Substitutions in a minibinder against an Acinetobacter DUF4468 domain-containing protein

The site on this target, a DUF4468 domain-containing protein from Acinetobacter, posed a problem of mixed chemistry. Leucines and tyrosines lay among charged and polar groups on a helical stretch and nearby loops, so a binder had to cover nonpolar surface without stranding groups that need hydrogen bonds. All structures and binding effects described here were computed, and none was measured.

Target sequence: MKKIILGCLISLTVSSAFAERFHAEDYSKVLENLSGDKAQIFEKSKQWVAQNFNSSKDVLQYENKDQGRLIVKGTTSPKCDSQVGKLECYGYSQAHIGFTLTIDIQDHRARLLFQNMNYALHNNVPLDDPITDRLVKNRFNDVIDSFQAQESGVSDKW

Starting 63-residue minibinder: MNFEEMSTEERIKYFKKSYSKEFRELLEEVLKNEKLFKKFKKLFKPYIPPDISAKEFVKRLLQ

Folding the sequences together gives this model.
Amino acid sequence: MKKIILGCLISLTVSSAFAERFHAEDYSKVLENLSGDKAQIFEKSKQWVAQNFNSSKDVLQYENKDQGRLIVKGTTSPKCDSQVGKLECYGYSQAHIGFTLTIDIQDHRARLLFQNMNYALHNNVPLDDPITDRLVKNRFNDVIDSFQAQESGVSDKW
Amino acid sequence: MNFEEMSTEERIKYFKKSYSKEFRELLEEVLKNEKLFKKFKKLFKPYIPPDISAKEFVKRLLQ
Repeated sequence: MKKIILGCLISLTVSSAFAERFHAEDYSKVLENLSGDKAQIFEKSKQWVAQNFNSSKDVLQYENKDQGRLIVKGTTSPKCDSQVGKLECYGYSQAHIGFTLTIDIQDHRARLLFQNMNYALHNNVPLDDPITDRLVKNRFNDVIDSFQAQESGVSDKW
Repeated sequence: MNFEEMSTEERIKYFKKSYSKEFRELLEEVLKNEKLFKKFKKLFKPYIPPDISAKEFVKRLLQ
């Protein structure tokens, strides 16, 4: 029995063209066991925003103490990891990634939600590169850690 | 600031203002190594002024 079904389509070039669209997914973290009730966490969070989003490009877009919500537009740069080489790191680190951070607050807990990642220095074109997405999320983890540290207590006595 | 609105000179000035010693040394290597140069072109394409070549961009940054 002969199989000429080797019409194995080397013309699979279509499938490579098909796979090109990357879209950065939302990134979020819920922090549990925070000190304080909603109002206390809200005030600490507002202070944290003022301290960490103080560039002329950062904007507190919305605040509602009763709902426990803050919305901030910010910009950050990717954080290199061991998977990128030196030249790649300098290249990726030049990106300024804009985002919207929503902080939702309840008694003893908060959620940080990063959305709408974009290239802030290139007309806010949506983030479309999976490596840049990974590296900016490394930075978001540092931002989340900073928020959590602020919520656990006041910095030292100055 | 939006790179799309920056002139060639403004882009050059922007990058020169923030250069580390290590980055300058890397740019010197980029001019000497074709493999690194091709990689540089890909990585920095969004930042290279449209009216000059990638090679000229690196040379201007090193001036």

Each mutant was compared with its parent, the best design up to that point.

1. Y47F was predicted to impair binding severely. Binder Y47 had lain against target Q94 and H122 and hydrogen-bonded to the backbone of A95. The mutant could not be placed reliably on the target. Since phenylalanine lacks only the hydroxyl, that hydrogen bond probably helped anchor the ring.

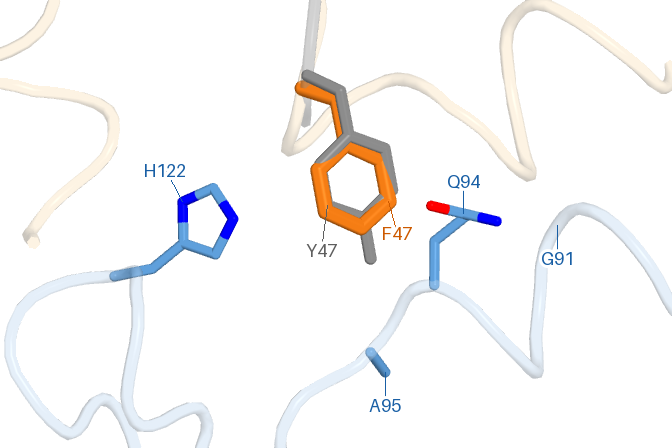
Y47F near target G91, Q94, A95 and H122, with the old side chain in gray, the new one in orange and target residues in blue. Each close-up shows one of several predicted models, with close polar atoms joined by dashes; the text follows the consensus of the predictions, so the two can differ.

2. With P46M, predicted affinity was higher, and this mutant became the parent. The binder's proline had only grazed target H122, whereas methionine rested against both Y119 and H122. Binder Y47 also gained a hydrogen bond to the target's Q94 backbone. A long, flexible, sulfur-containing side chain plausibly suited the two aromatic rings.

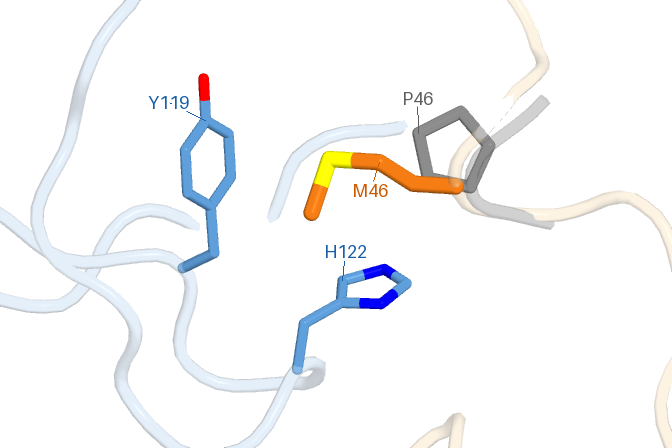
P46M beside target Y119 and H122.

3. L26Y made the binder far less likely to bind, by the model. Binder L26 had contacted target K86 and Y90, and with tyrosine there no dependable complex emerged. The larger, rigid ring may not have fitted the space.

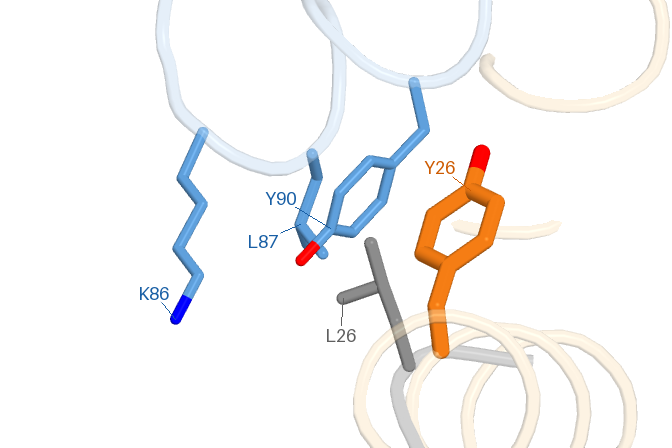
L26Y with target K86, L87 and Y90.

4. Together, L26I and Y47D were expected to reduce affinity greatly. The binding geometry became uncertain, and neither substitution could be blamed alone. Isoleucine reshaped the side chain facing target K86 and Y90. Aspartate removed the ring lying on target Q94 and H122, and was probably too short to keep tyrosine's backbone hydrogen bonds.

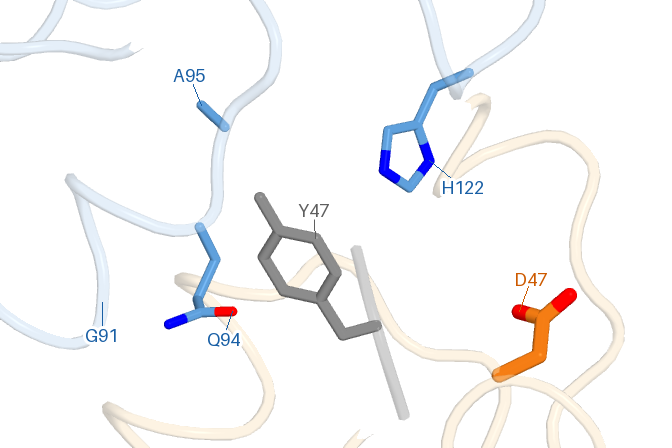
Y47D, overlaid on the parent's pose, near target G91, Q94, A95 and H122.

5. Predicted affinity was much lower for L26V with F44Y. No reliable arrangement of the chains was found. Valine shortened the binder's reach toward target K86 and Y90, while tyrosine added a hydroxyl to a ring that had sat against target Y90 and G91. Either could have been responsible.

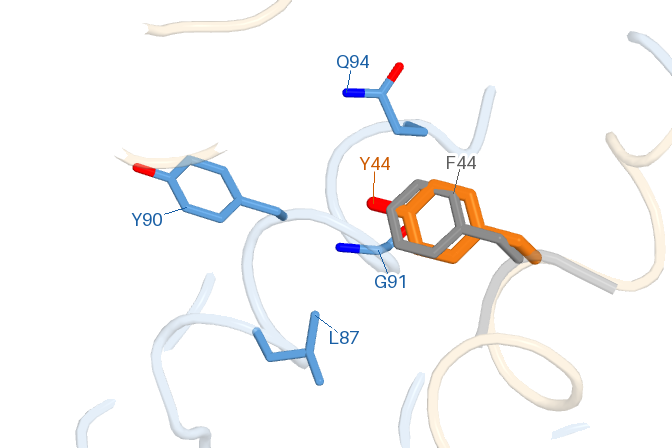
F44Y with target L87, Y90, G91 and Q94.

6. L36K left predicted affinity essentially unchanged and was not kept. Both side chains only brushed target L87, suggesting a peripheral position that could accept a charge. Elsewhere, binder E22 gained a hydrogen bond to target Y90, and binder F40 lost contact with L87.

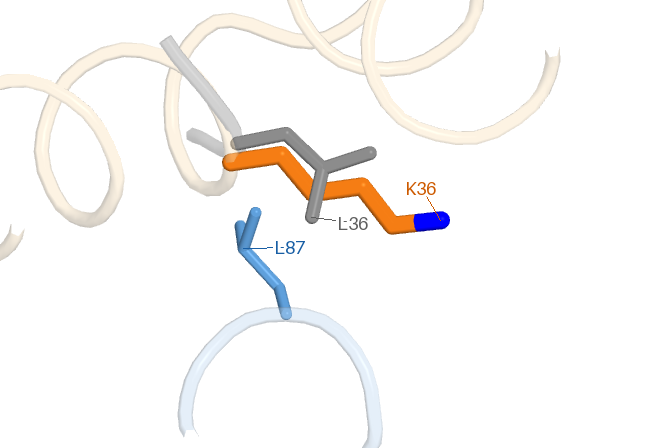
L36K near target L87.

7. K39R was predicted to impair binding. Binder K39 had lain along target L87 and E88 and formed a salt bridge with E88. Arginine kept the bridge and the L87 contact but no longer nestled against E88, and binder L26 lost touch with target K86. Positive charge alone thus seemed insufficient, perhaps because the broad guanidinium group fitted less closely.

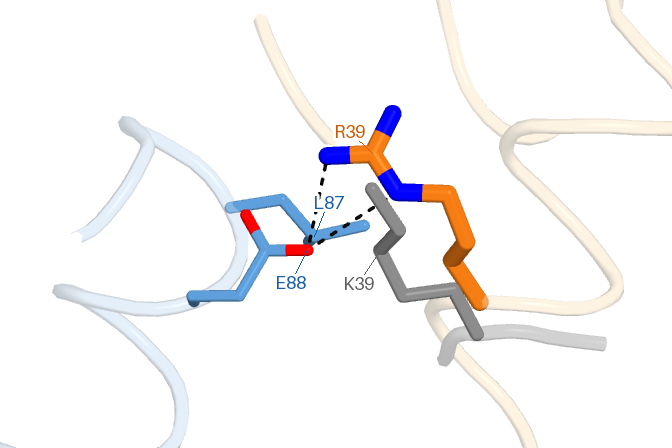
K39R beside target L87 and E88.

8. The combination of L43R and M46F was much less likely to bind in the model. It had no well-defined position on the target. Arginine put a charge where leucine had nestled among target L87, E88 and Y92, and phenylalanine set a rigid ring where methionine had met target Y119 and H122. Their effects could not be separated.

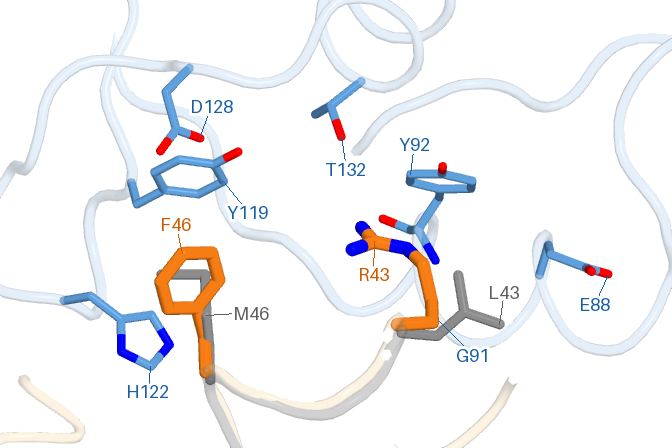
L43R and M46F with target E88, G91, Y92, Y119, H122, D128 and T132.

9. N2Q with L26I had little effect on predicted affinity, and the parent was retained. Binder N2 had hydrogen-bonded to target N123. The longer glutamine bonded to the backbone of target A120, H122 and N123 and touched L121 and N123. Isoleucine kept the contacts with target K86 and Y90 and added L87, while binder Y47 lost its bond to the Q94 backbone. The tolerance of isoleucine here pointed to Y47D as the likelier cause of the loss in mutant 4.

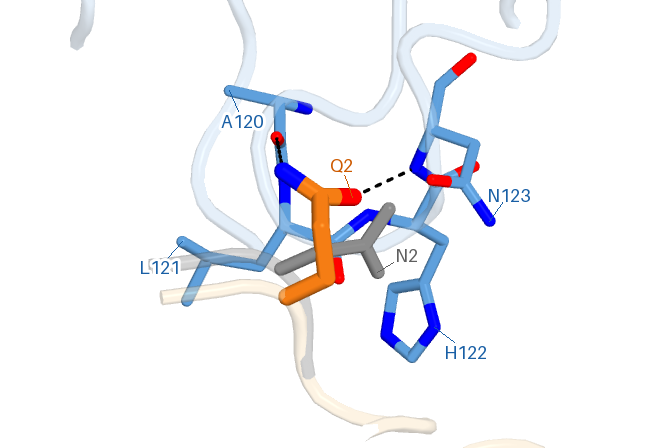
N2Q alongside target A120, L121, H122 and N123.

10. E9D was predicted to bind about as well as the parent and was set aside. Neither side chain made a persistent contact with the target, and the shorter one preserved the negative charge.

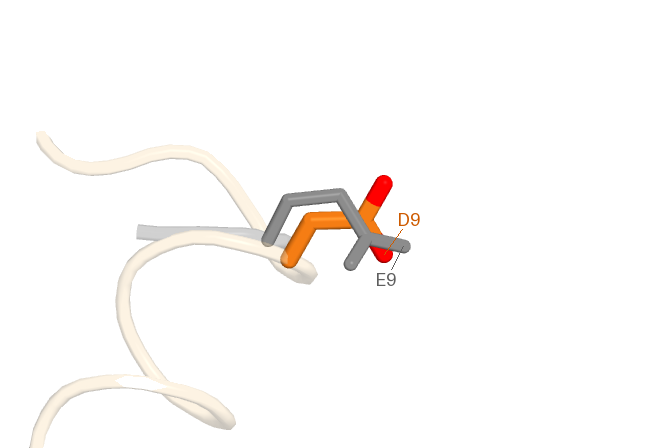
E9D, with no target residue close enough to be drawn.

11. M46V was expected to reduce affinity sharply. The model no longer settled on a bound structure. Valine probably could not span target Y119 and H122 as methionine had. Reach was an incomplete explanation, however, because the original proline was also short yet allowed a modelled complex. Valine's branching close to the helical backbone may have added a penalty.

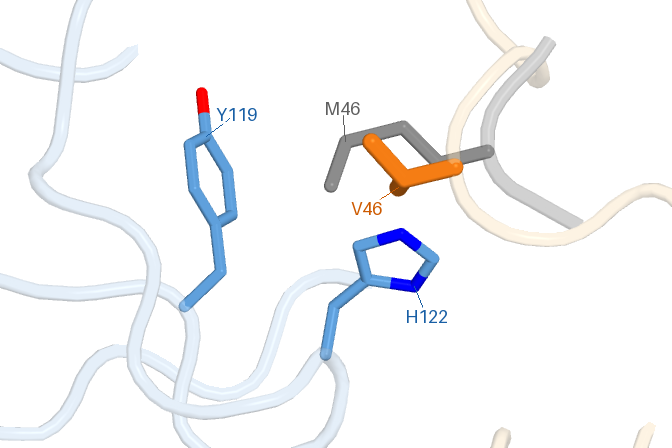
M46V near target Y119 and H122.

12. For L26V combined with F40L, predicted affinity fell steeply. The complex could not be modelled with confidence. Both substitutions shrank nonpolar binder side chains, one facing target K86 and Y90 and the other L87. L26V was shared with mutant 5, which cast suspicion on it, but it was never tested alone.

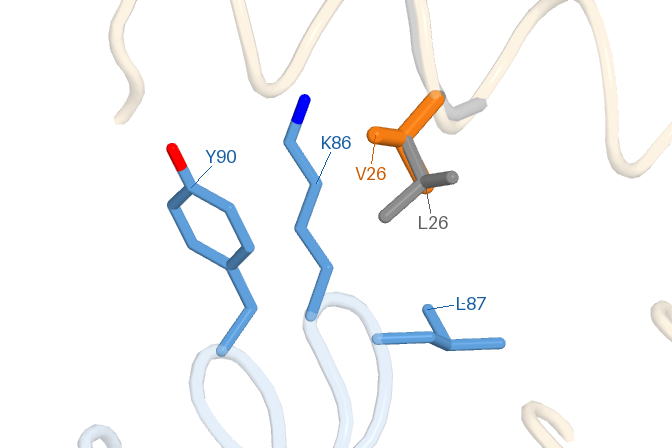
L26V, superimposed on the parent's pose, with target K86, L87 and Y90.

13. K39T gave a far lower predicted affinity. Threonine still touched target L87 and E88, but the salt bridge to E88 was gone. Taken with the milder effect of arginine, this suggested that the position needed positive charge first and lysine's slender shape second.

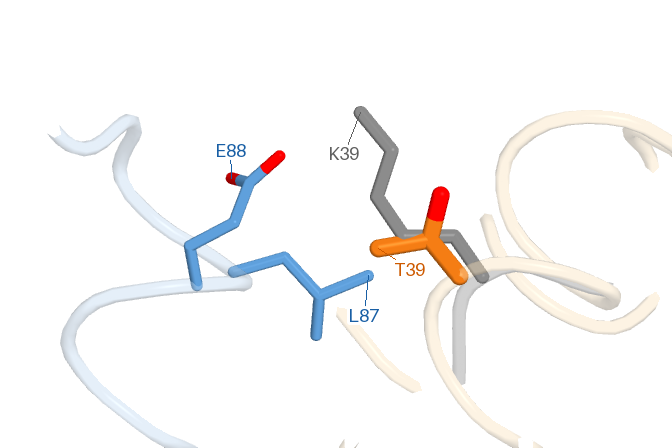
K39T beside target L87 and E88.

14. M46L together with Y47F was predicted to impair binding heavily. No trustworthy complex was obtained. The binder lost the hydroxyl directed at the target's Q94 and A95 backbone, and the side chain facing target Y119 and H122 became branched. Y47F alone had been very damaging in mutant 1, so little could be concluded about leucine.

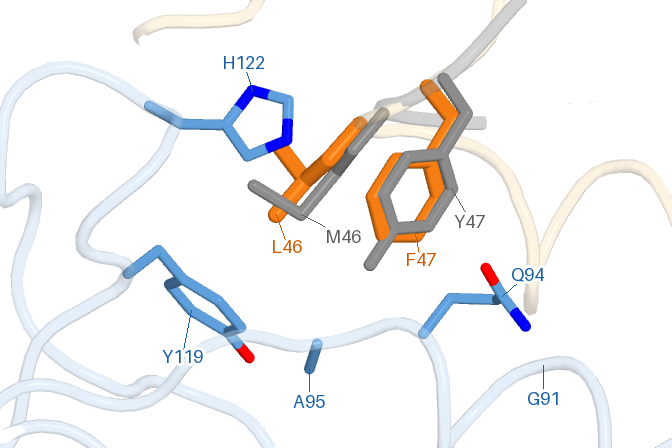
Y47F and M46L with target G91, Q94, A95, Y119 and H122.

15. F23Q with L36K was expected to enhance affinity greatly, and both were carried into the new parent. Glutamine lay against target Y90 as phenylalanine had, and K36 again only skimmed target L87. Binder L27 gained contact with Y90, and binder F44 with target Q94. Binder S20 lost a hydrogen bond to Y90, and binder F40 drew away from L87. Because L36K alone had been neutral, the gain probably came from F23Q, though it may have required both. The smaller side chain perhaps let the binder settle around Y90, but the contacts did not clearly explain so large an effect.

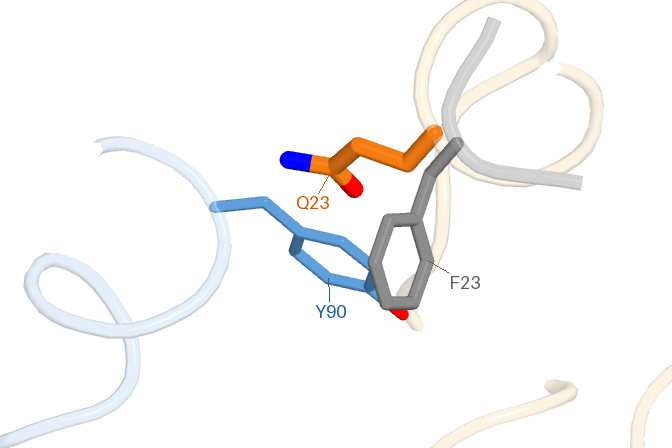
F23Q next to target Y90.

16. N2Q alone made no appreciable difference to predicted affinity and was not adopted. Glutamine again hydrogen-bonded to the backbone of target A120, H122 and N123 and touched L121 and N123, and binder Y47 again lost its bond to the Q94 backbone. The gains and the loss may have cancelled.

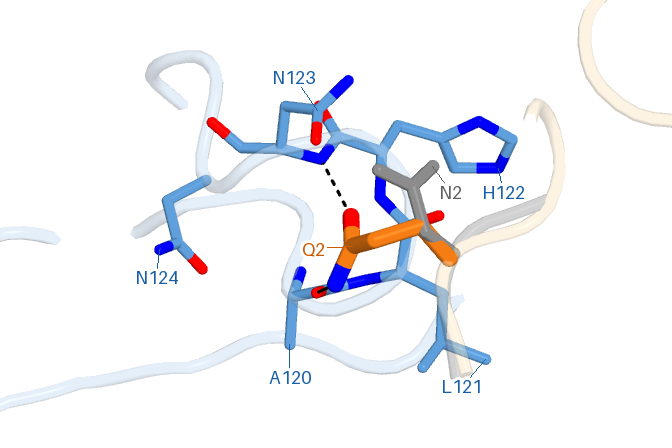
N2Q with target A120, L121, H122, N123 and N124.

The best design was mutant 15, carrying F23Q, L36K and P46M. Its interface was modelled with confidence, and it was predicted to bind far better than the starting design.

Final sequence: MNFEEMSTEERIKYFKKSYSKEQRELLEEVLKNEKKFKKFKKLFKMYIPPDISAKEFVKRLLQ

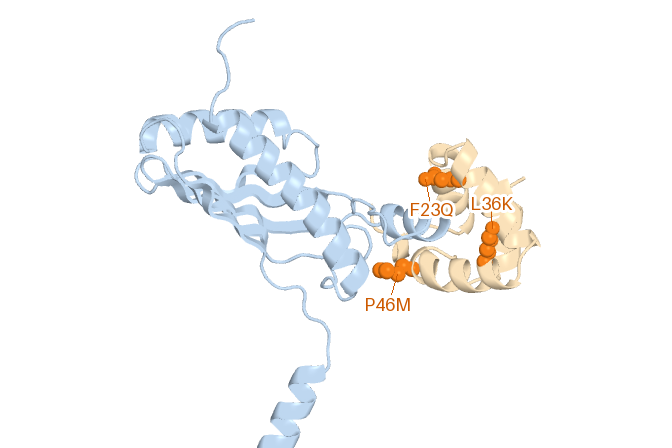
The whole final complex, with the target in pale blue, the binder in pale orange and side chains that differ from the start as orange spheres.

The predictions favored a binder whose third helix carried three particular side chains: lysine at 39 to pair with target E88, methionine at 46 against target Y119 and H122, and tyrosine at 47 to hydrogen-bond to the backbone of target Q94 and A95. Nonpolar L43 and F44 covered the target helix, although neither was varied alone. Around target Y90, the model favored glutamine at binder position 23, tested only with K36, and leucine or isoleucine at 26. The binder's N-terminal loop held target L121 to N123, where extra hydrogen bonds brought no net gain, and positions 9 and 36 tolerated the changes tried. The substitutions to avoid were those removing the hydroxyl at 47, replacing lysine at 39, or placing valine at 46 or tyrosine at 26, with valine at 26 also suspect.